Editing a minibinder against a DUF309 domain-containing protein

Target, a DUF309 domain-containing protein from a Chloroflexota bacterium: MSSDQLAGVTPADEAFVAAFHADQLSNQGFHHRDHLRLAWIQIRRLGLERASDDVTSGIRHFAAHHGSAERYNETMTRFWLRVVGIGIRRHPELTFNELLAAEPHLLDKGLPLRHWSRERMNRDDAKQQWIEPDLRPMPAL

Starting design, a 74-residue minibinder: QLLKKLKANTITISEFLDLFIKVYNENGGGEALDDEDIDFIKSAFRLHKRRKENLFPLFLFFLFYFKEKKKKKK

Predicted starting complex, target first:
């Protein structure tokens, strides 16, 4: 049984994650959609809790590997994991591209700022750990 | 012609892509859509067809999305 029977996780998706973990992906070629794809694959494979631990650790390492450790933001990373997880729960049958088509707000990089003020999201504690939003509560899982 | 088919949800995937690429290029889309972009458009089209959802809002969404994507690549 191949992984592509688990809600559209394909061998190419598995190769993408393997390349990410092996530091084989460039920073310049790793965009918001790639962050969402990583989250989607890992949530499908591991469930939200384990995926959150894996993806936060991986993105922190990725930022450090490319000389940008100070840009890493734990609250931001966990926010995106949660909203992708909500999207998967709403549409368990969809592939990644289909999920993005059904939930286009996932492609809006500004979405976190509907929940946190810019000042609060830029705080050092937000970068180091999850902090609660100040503007709008997170939707329930 | 194709616009009528788009609004009537009778447009084929090839026609949708042809129309989209034409409009995208005419609206100052400087960079070509890559294979990942095309696969995304195709996946969305197939989903909307399968669910019998309107393709015209999807078309407009992609015009906005790819215009912004180029604007935000820097």
């Amino acid at each position: 049984m191949s992984s592509d029977q688990l809600a559209g996780v394909t061998p190419a998706d598995e190769a993408f994650v393997a390349a990410f973990h092996a530091d084989q992906l460039s920073n310049q070629g790793f965009h918001h959609r790639d962050h969402l794809r990583l989250a989607w694959i890992q949530i499908r494979r591991l469930g939200l809790e384990r995926a959150s631990d894996d993806v936060t650790s991986g993105i922190r390492h990725f930022a450090a590997h490319h000389g940008s450790a100070e840009r890493y933001n734990e609250t931001m990373t966990r926010f995106w994991l949660r909203v992708v997880g909500i999207g998967i729960r709403r549409h368990p049958e969809l592939t990644f591209n289909e999920l993005l088509a059904a939930e286009p707000h996932l492609l809006d990089k500004g979405l976190p700022l509907r929940h946190w003020s810019r000042e609060r999201m830029n705080r050092d504690d937000a970068k180091q750990q999850w902090i609660e939003p100040d503007l709008r509560p997170m939707p329930a899982l | 012609q194709l616009l009528k088919k788009l609004k009537a949800n009778t447009i084929t995937i090839s026609e949708f892509l042809d129309l989209f690429i034409k409009v995208y290029n005419e609206n100052g889309g400087g960079e070509a859509l890559d294979d990942e972009d095309i696969d995304f458009i195709k996946s969305a089209f197939r989903l909307h067809k399968r669910r019998k959802e309107n393709l015209f809002p999807l078309f407009l969404f992609f015009l906005f999305y790819f215009k912004e994507k180029k604007k935000k690549k820097k």

The site on the target is mostly helical. Leu100, Ala101, Pro104 and Leu107 form a nonpolar patch next to Asn97, with Arg33 on one side and Glu93, Leu94 and Glu98 on the other. All structures and effects on binding here are computed rather than measured, and reflect how a model judges each interface.

Helix 3 of the binder runs across this site. Its Phe40 rests against the target's Arg33, Asn97, Leu100, Ala101 and Leu107, its Ser43 against Asn97, and its Leu47 against Leu94 and Glu98. The binder's Glu36, Arg50 and Arg51 form salt bridges with the target's Arg33, Glu98 and Glu93, respectively, although Glu36 also lies near the target's like-charged Asp34. From helix 4, Phe61 meets the target's Pro104 and Tyr65 meets its Leu107. Each round edits the binder and is compared with the reference, the best design so far, which begins as the starting design.

Round 1 makes the edit Y65W, which is predicted to weaken binding. In the reference, Tyr65 lies against the target's Leu107, but with tryptophan there the binder cannot be placed with confidence. The larger double ring may fit poorly in the space the tyrosine occupies. The edit is dropped.

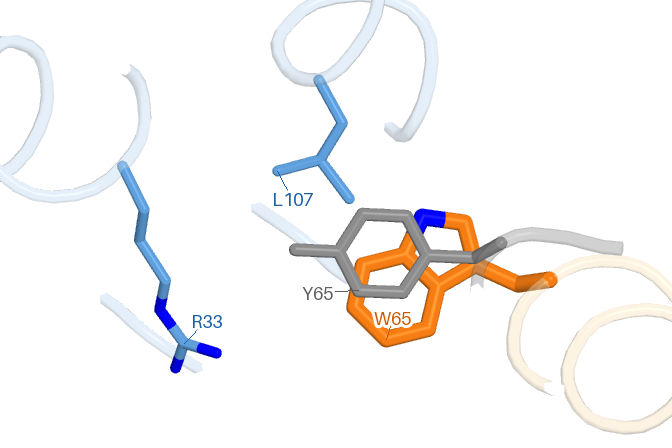
Y65W near the target's Arg33 and Leu107, with the old side chain in gray, the new one in orange and target residues in blue. These views use one predicted model apiece and draw its polar contacts as dashes; the text goes by what most predictions agree on, which may be fewer bonds.

Round 2 tries F61M, also in helix 4, and the modelled interaction gets weaker. Phe61 sits against the target's Pro104, while the variant has no reliable placement. Aromatic rings stack well on proline, and a flexible methionine probably cannot offer the same flat face. Phe61 stays.

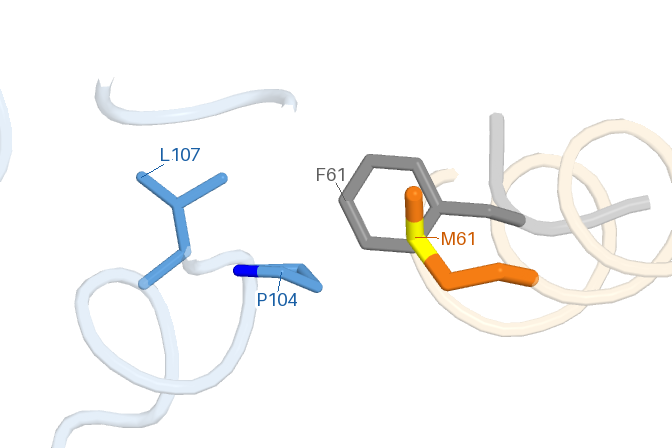
F61M beside the target's Pro104 and Leu107.

In round 3, Y65F is predicted to weaken binding. Phenylalanine keeps the ring that meets the target's Leu107 and lacks only the hydroxyl, yet the binder's position becomes uncertain. This hints that the hydroxyl matters, though no hydrogen bond to the target is seen that would explain why. The reference is unchanged.

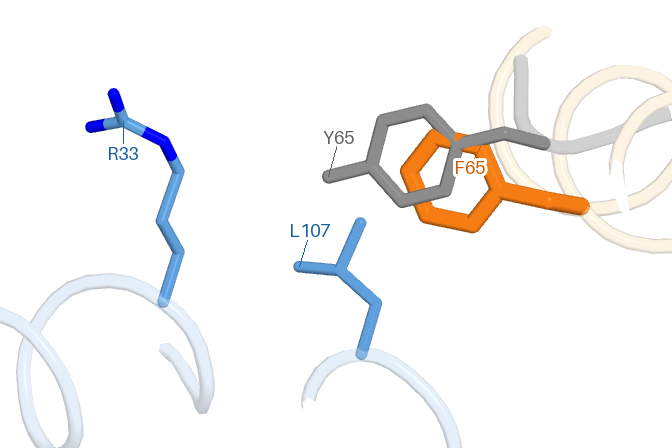
Y65F with the target's Arg33 and Leu107.

Round 4 combines F40T, A44L and F61L, and the modelled interaction weakens, with no dependable arrangement of the two chains. Threonine is much smaller than Phe40, which spans the middle of the site. Leucine adds bulk where Ala44 just grazes the target's Ala101, and F61L takes the ring off the target's Pro104. Any of these could be responsible, and none is kept.

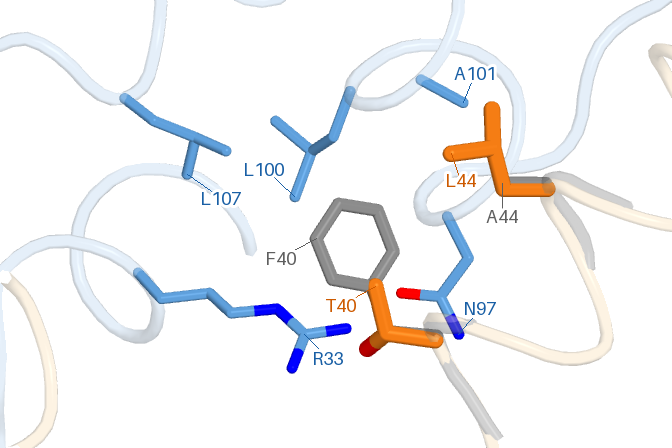
F40T and A44L, laid onto the earlier design's pose, with the target's Arg33, Asn97, Leu100, Ala101 and Leu107.

Round 5 brings F40M, S43I and L47E, which together are predicted to weaken binding. The way this variant docks is unresolved. It gives up the central ring and puts a branched side chain where the small Ser43 meets the target's Asn97. It also replaces Leu47 with an acid, which would face the target's nonpolar Leu94 and negative Glu98. The blame cannot be divided, and all three are dropped.

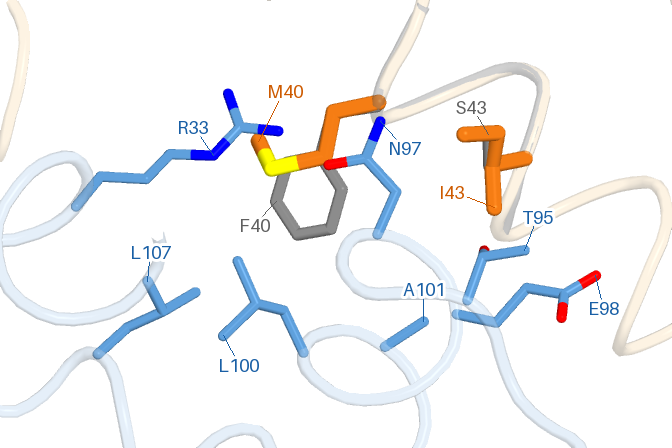
F40M and S43I, laid onto the earlier design's pose, with target residues including Arg33, Asn97, Ala101 and Leu107.

Round 6 pairs D39E with E68K, and the modelled interaction gets stronger. Position 39 in helix 3 only brushes the target's Asn97, before and after, and position 68 in helix 4 has no lasting contact either way. The contacts do not explain the gain. Glutamate generally suits a helix better than aspartate, but neither edit is tested alone. Both enter the reference.

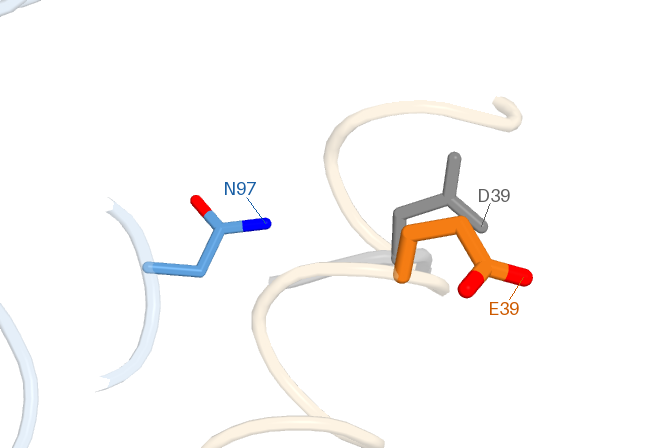
D39E near the target's Asn97.

In round 7, T10S, S43A and P57F leave predicted binding about the same. Alanine at 43 rests on the target's Asn97 as serine does, which suggests that the serine hydroxyl is dispensable. Position 10, in a loop, and position 57, in helix 4, make no persistent contact with either side chain. The edits are not carried forward.

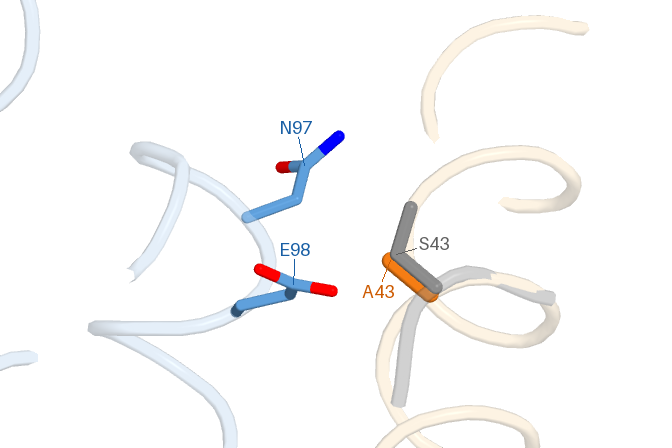
S43A beside the target's Asn97 and Glu98.

Round 8 tests F45V, which is predicted to weaken binding sharply. Phe45 is in helix 3 but has no steady contact with the target, and still the valine variant loses any trustworthy placement. The ring may support the binder's own fold, a job for which a smaller residue that favors helices less would be poorly suited. Phe45 is retained.

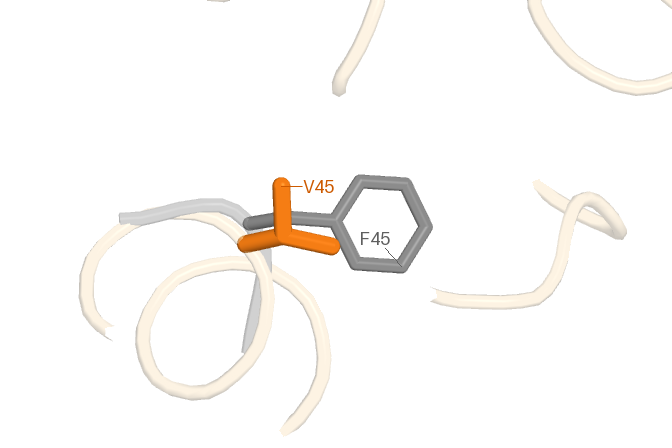
F45V, with no target residue close enough to be drawn.

With R50Y in round 9, the modelled interaction gets much weaker. Arg50 forms a salt bridge with the target's Glu98, which a neutral tyrosine cannot do, and the variant has no well-defined position on the target. The charge pair probably helps anchor this end of helix 3. The arginine stays.

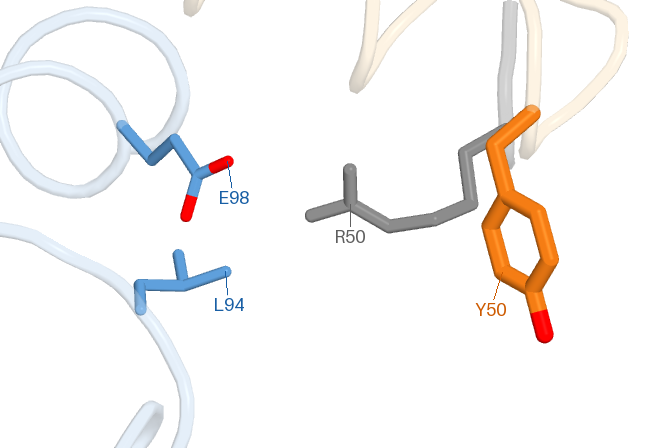
R50Y with the target's Leu94 and Glu98.

Round 10 makes the edit H48F, and it is predicted to strengthen binding. His48 in helix 3 hardly reaches the target's Ala101, whereas phenylalanine settles against it. A somewhat larger, nonpolar ring is a natural partner for an alanine methyl group, and covering that group is the likely source of the gain. The edit joins the reference.

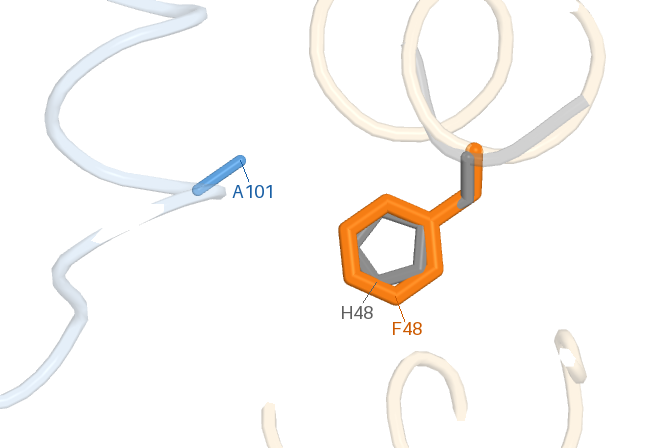
H48F beside the target's Ala101.

Round 11 tries K4E in helix 1, and the modelled interaction gets stronger. Neither residue holds a contact with the target, but elsewhere the binder's Arg51 now leans on the target's Leu94. Reversing a charge in this lysine-rich binder might shift its fold or its seating, though the link is indirect and uncertain. K4E is carried forward.

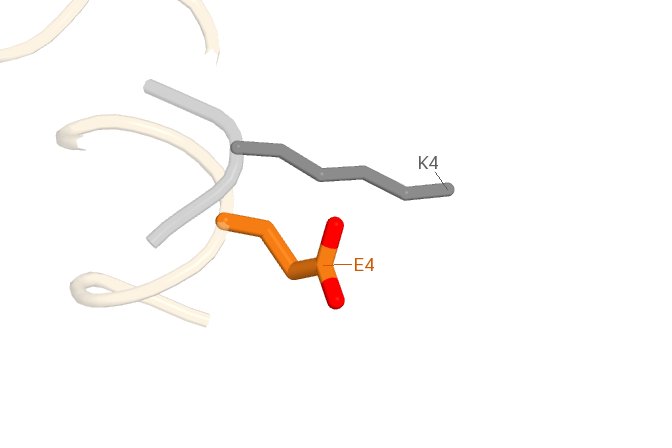
K4E, with no target residue within drawing range.

In round 12, N54P makes no appreciable difference to predicted binding. The position lies in the loop between helices 3 and 4, with no regular target contact as either residue, and it seems to accept a rigid proline. Arg51 loses its contact with the target's Leu94 at no clear cost, so that contact alone is a doubtful explanation for round 11. The reference keeps Asn54.

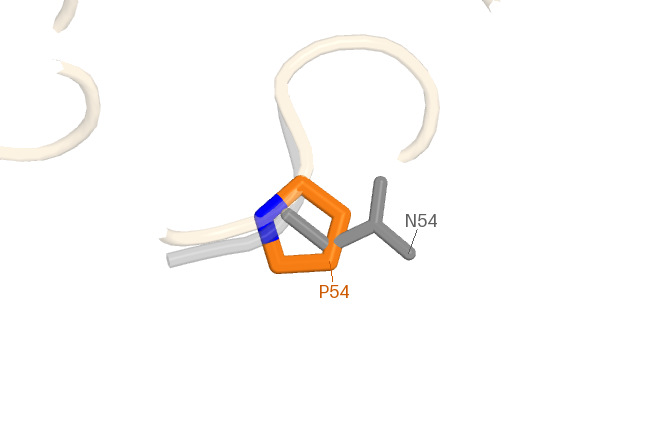
N54P, with no target residue near enough to show.

Round 13 tests Y65N, and the modelled interaction gets far weaker. Tyrosine lies against the target's Leu107, while the short, polar asparagine scarcely touches it. A polar group without the ring apparently leaves this nonpolar surface poorly covered. The edit is dropped.

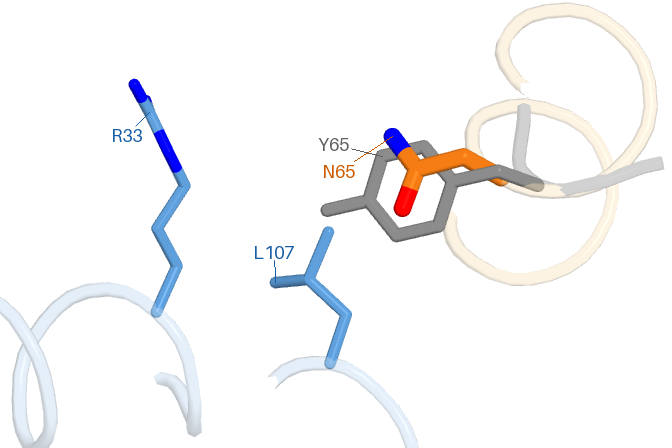
Y65N with the target's Arg33 and Leu107.

Round 14 repeats Y65F on the current reference, and it is again predicted to weaken binding. This time the complex is defined, and phenylalanine does meet the target's Leu107. The binder's Asp37 gains a salt bridge with the target's Arg33, but Arg51 comes off Leu94, and Phe61 loses a contact with Leu107 that it has in the reference. Since tryptophan, asparagine and phenylalanine all fall short, tyrosine's ring size and hydroxyl may together set how the binder sits. Tyr65 remains.

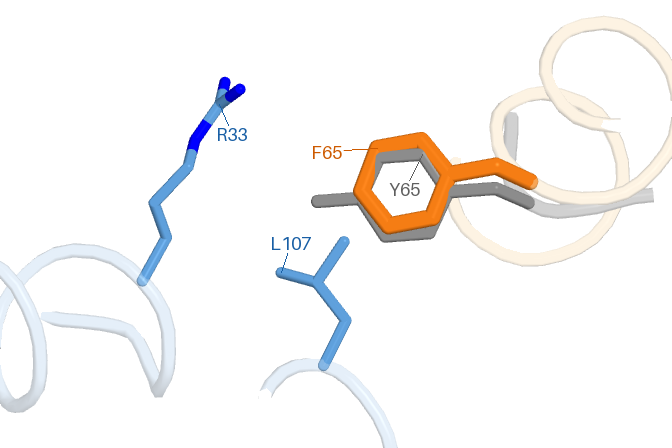
Y65F near the target's Arg33 and Leu107.

Round 15 pairs K52G with E53Q, and the modelled interaction is essentially unchanged. Both positions are in the loop after helix 3, and neither engages the target steadily before or after. Their two opposite charges appear dispensable when removed together. The edits are not kept.

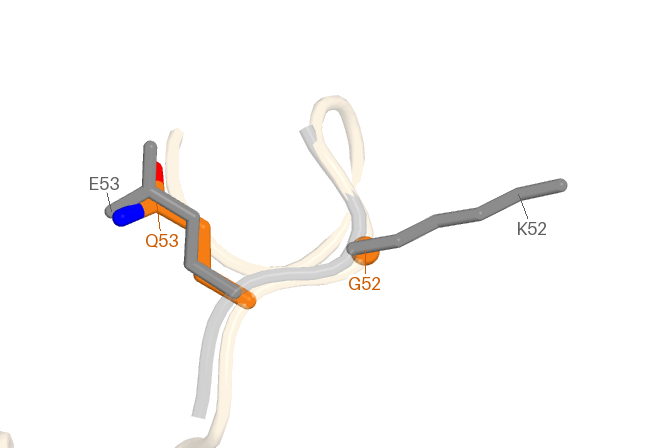
K52G and E53Q, with no target residue close enough to be drawn.

Round 16 combines D34S, A44G and F64S, which are predicted to strengthen binding. The binder's position 34, in a loop, and position 64, in helix 4, have no stable target contact in either design. Glycine at 44 skims the target's Ala101 just as alanine does. Removing the methyl group might let helix 3 sit closer, but the contacts do not account for the gain and no single edit can be credited. All three are kept.

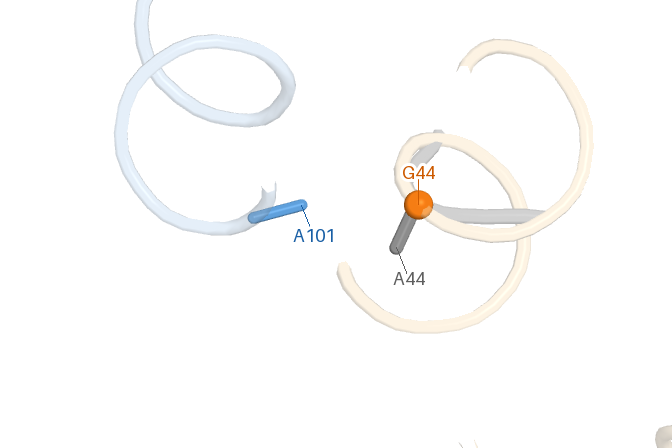
A44G beside the target's Ala101.

The round 16 design is the best overall. It carries K4E, D34S, D39E, A44G, H48F, F64S and E68K, has a confidently modelled interface, and is predicted to bind much more strongly than the starting design.

Final design: QLLEKLKANTITISEFLDLFIKVYNENGGGEALSDEDIEFIKSGFRLFKRRKENLFPLFLFFLSYFKKKKKKKK

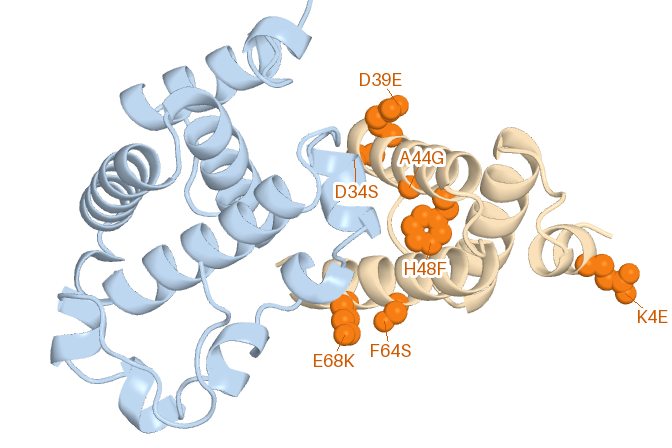
The whole final complex, with the target in pale blue, the binder in pale orange and the side chains that differ from the start as orange spheres.

For this target, the predictions favor aromatic rings over the nonpolar patch. The binder's Phe40 fills the center, Phe48 covers the target's Ala101, Phe61 lies on Pro104 and Leu107, and Tyr65 also meets Leu107. Leu47 adds nonpolar contact with the target's Leu94, Glu98 and Ala102. The support for Phe48, Phe61 and Tyr65 comes from single edits, while Phe40 and Leu47 are changed only in combinations. Small side chains suit the binder's positions 43 and 44, with serine or alanine at the first and alanine or glycine at the second.

Around this core, the favored design matches the target's charges. The binder's Arg50 pairs with Glu98, Glu36 pairs with Arg33, and Arg51 pairs with Glu93 while also hydrogen bonding to His91 and resting on Leu94. Only Arg50 is tested directly. One possible mismatch, also untested, is the binder's Lys72 near the target's Lys109.

The predictions argue against replacing Tyr65, even with another aromatic residue, trading the Phe61 ring for a flexible chain, or swapping Arg50 for a neutral ring. They also disfavor shrinking Phe45, which seems to matter without any steady target contact. With less certainty, they advise against bulk at 43 or 44 and against an acid at 47, where it would face the target's Glu98.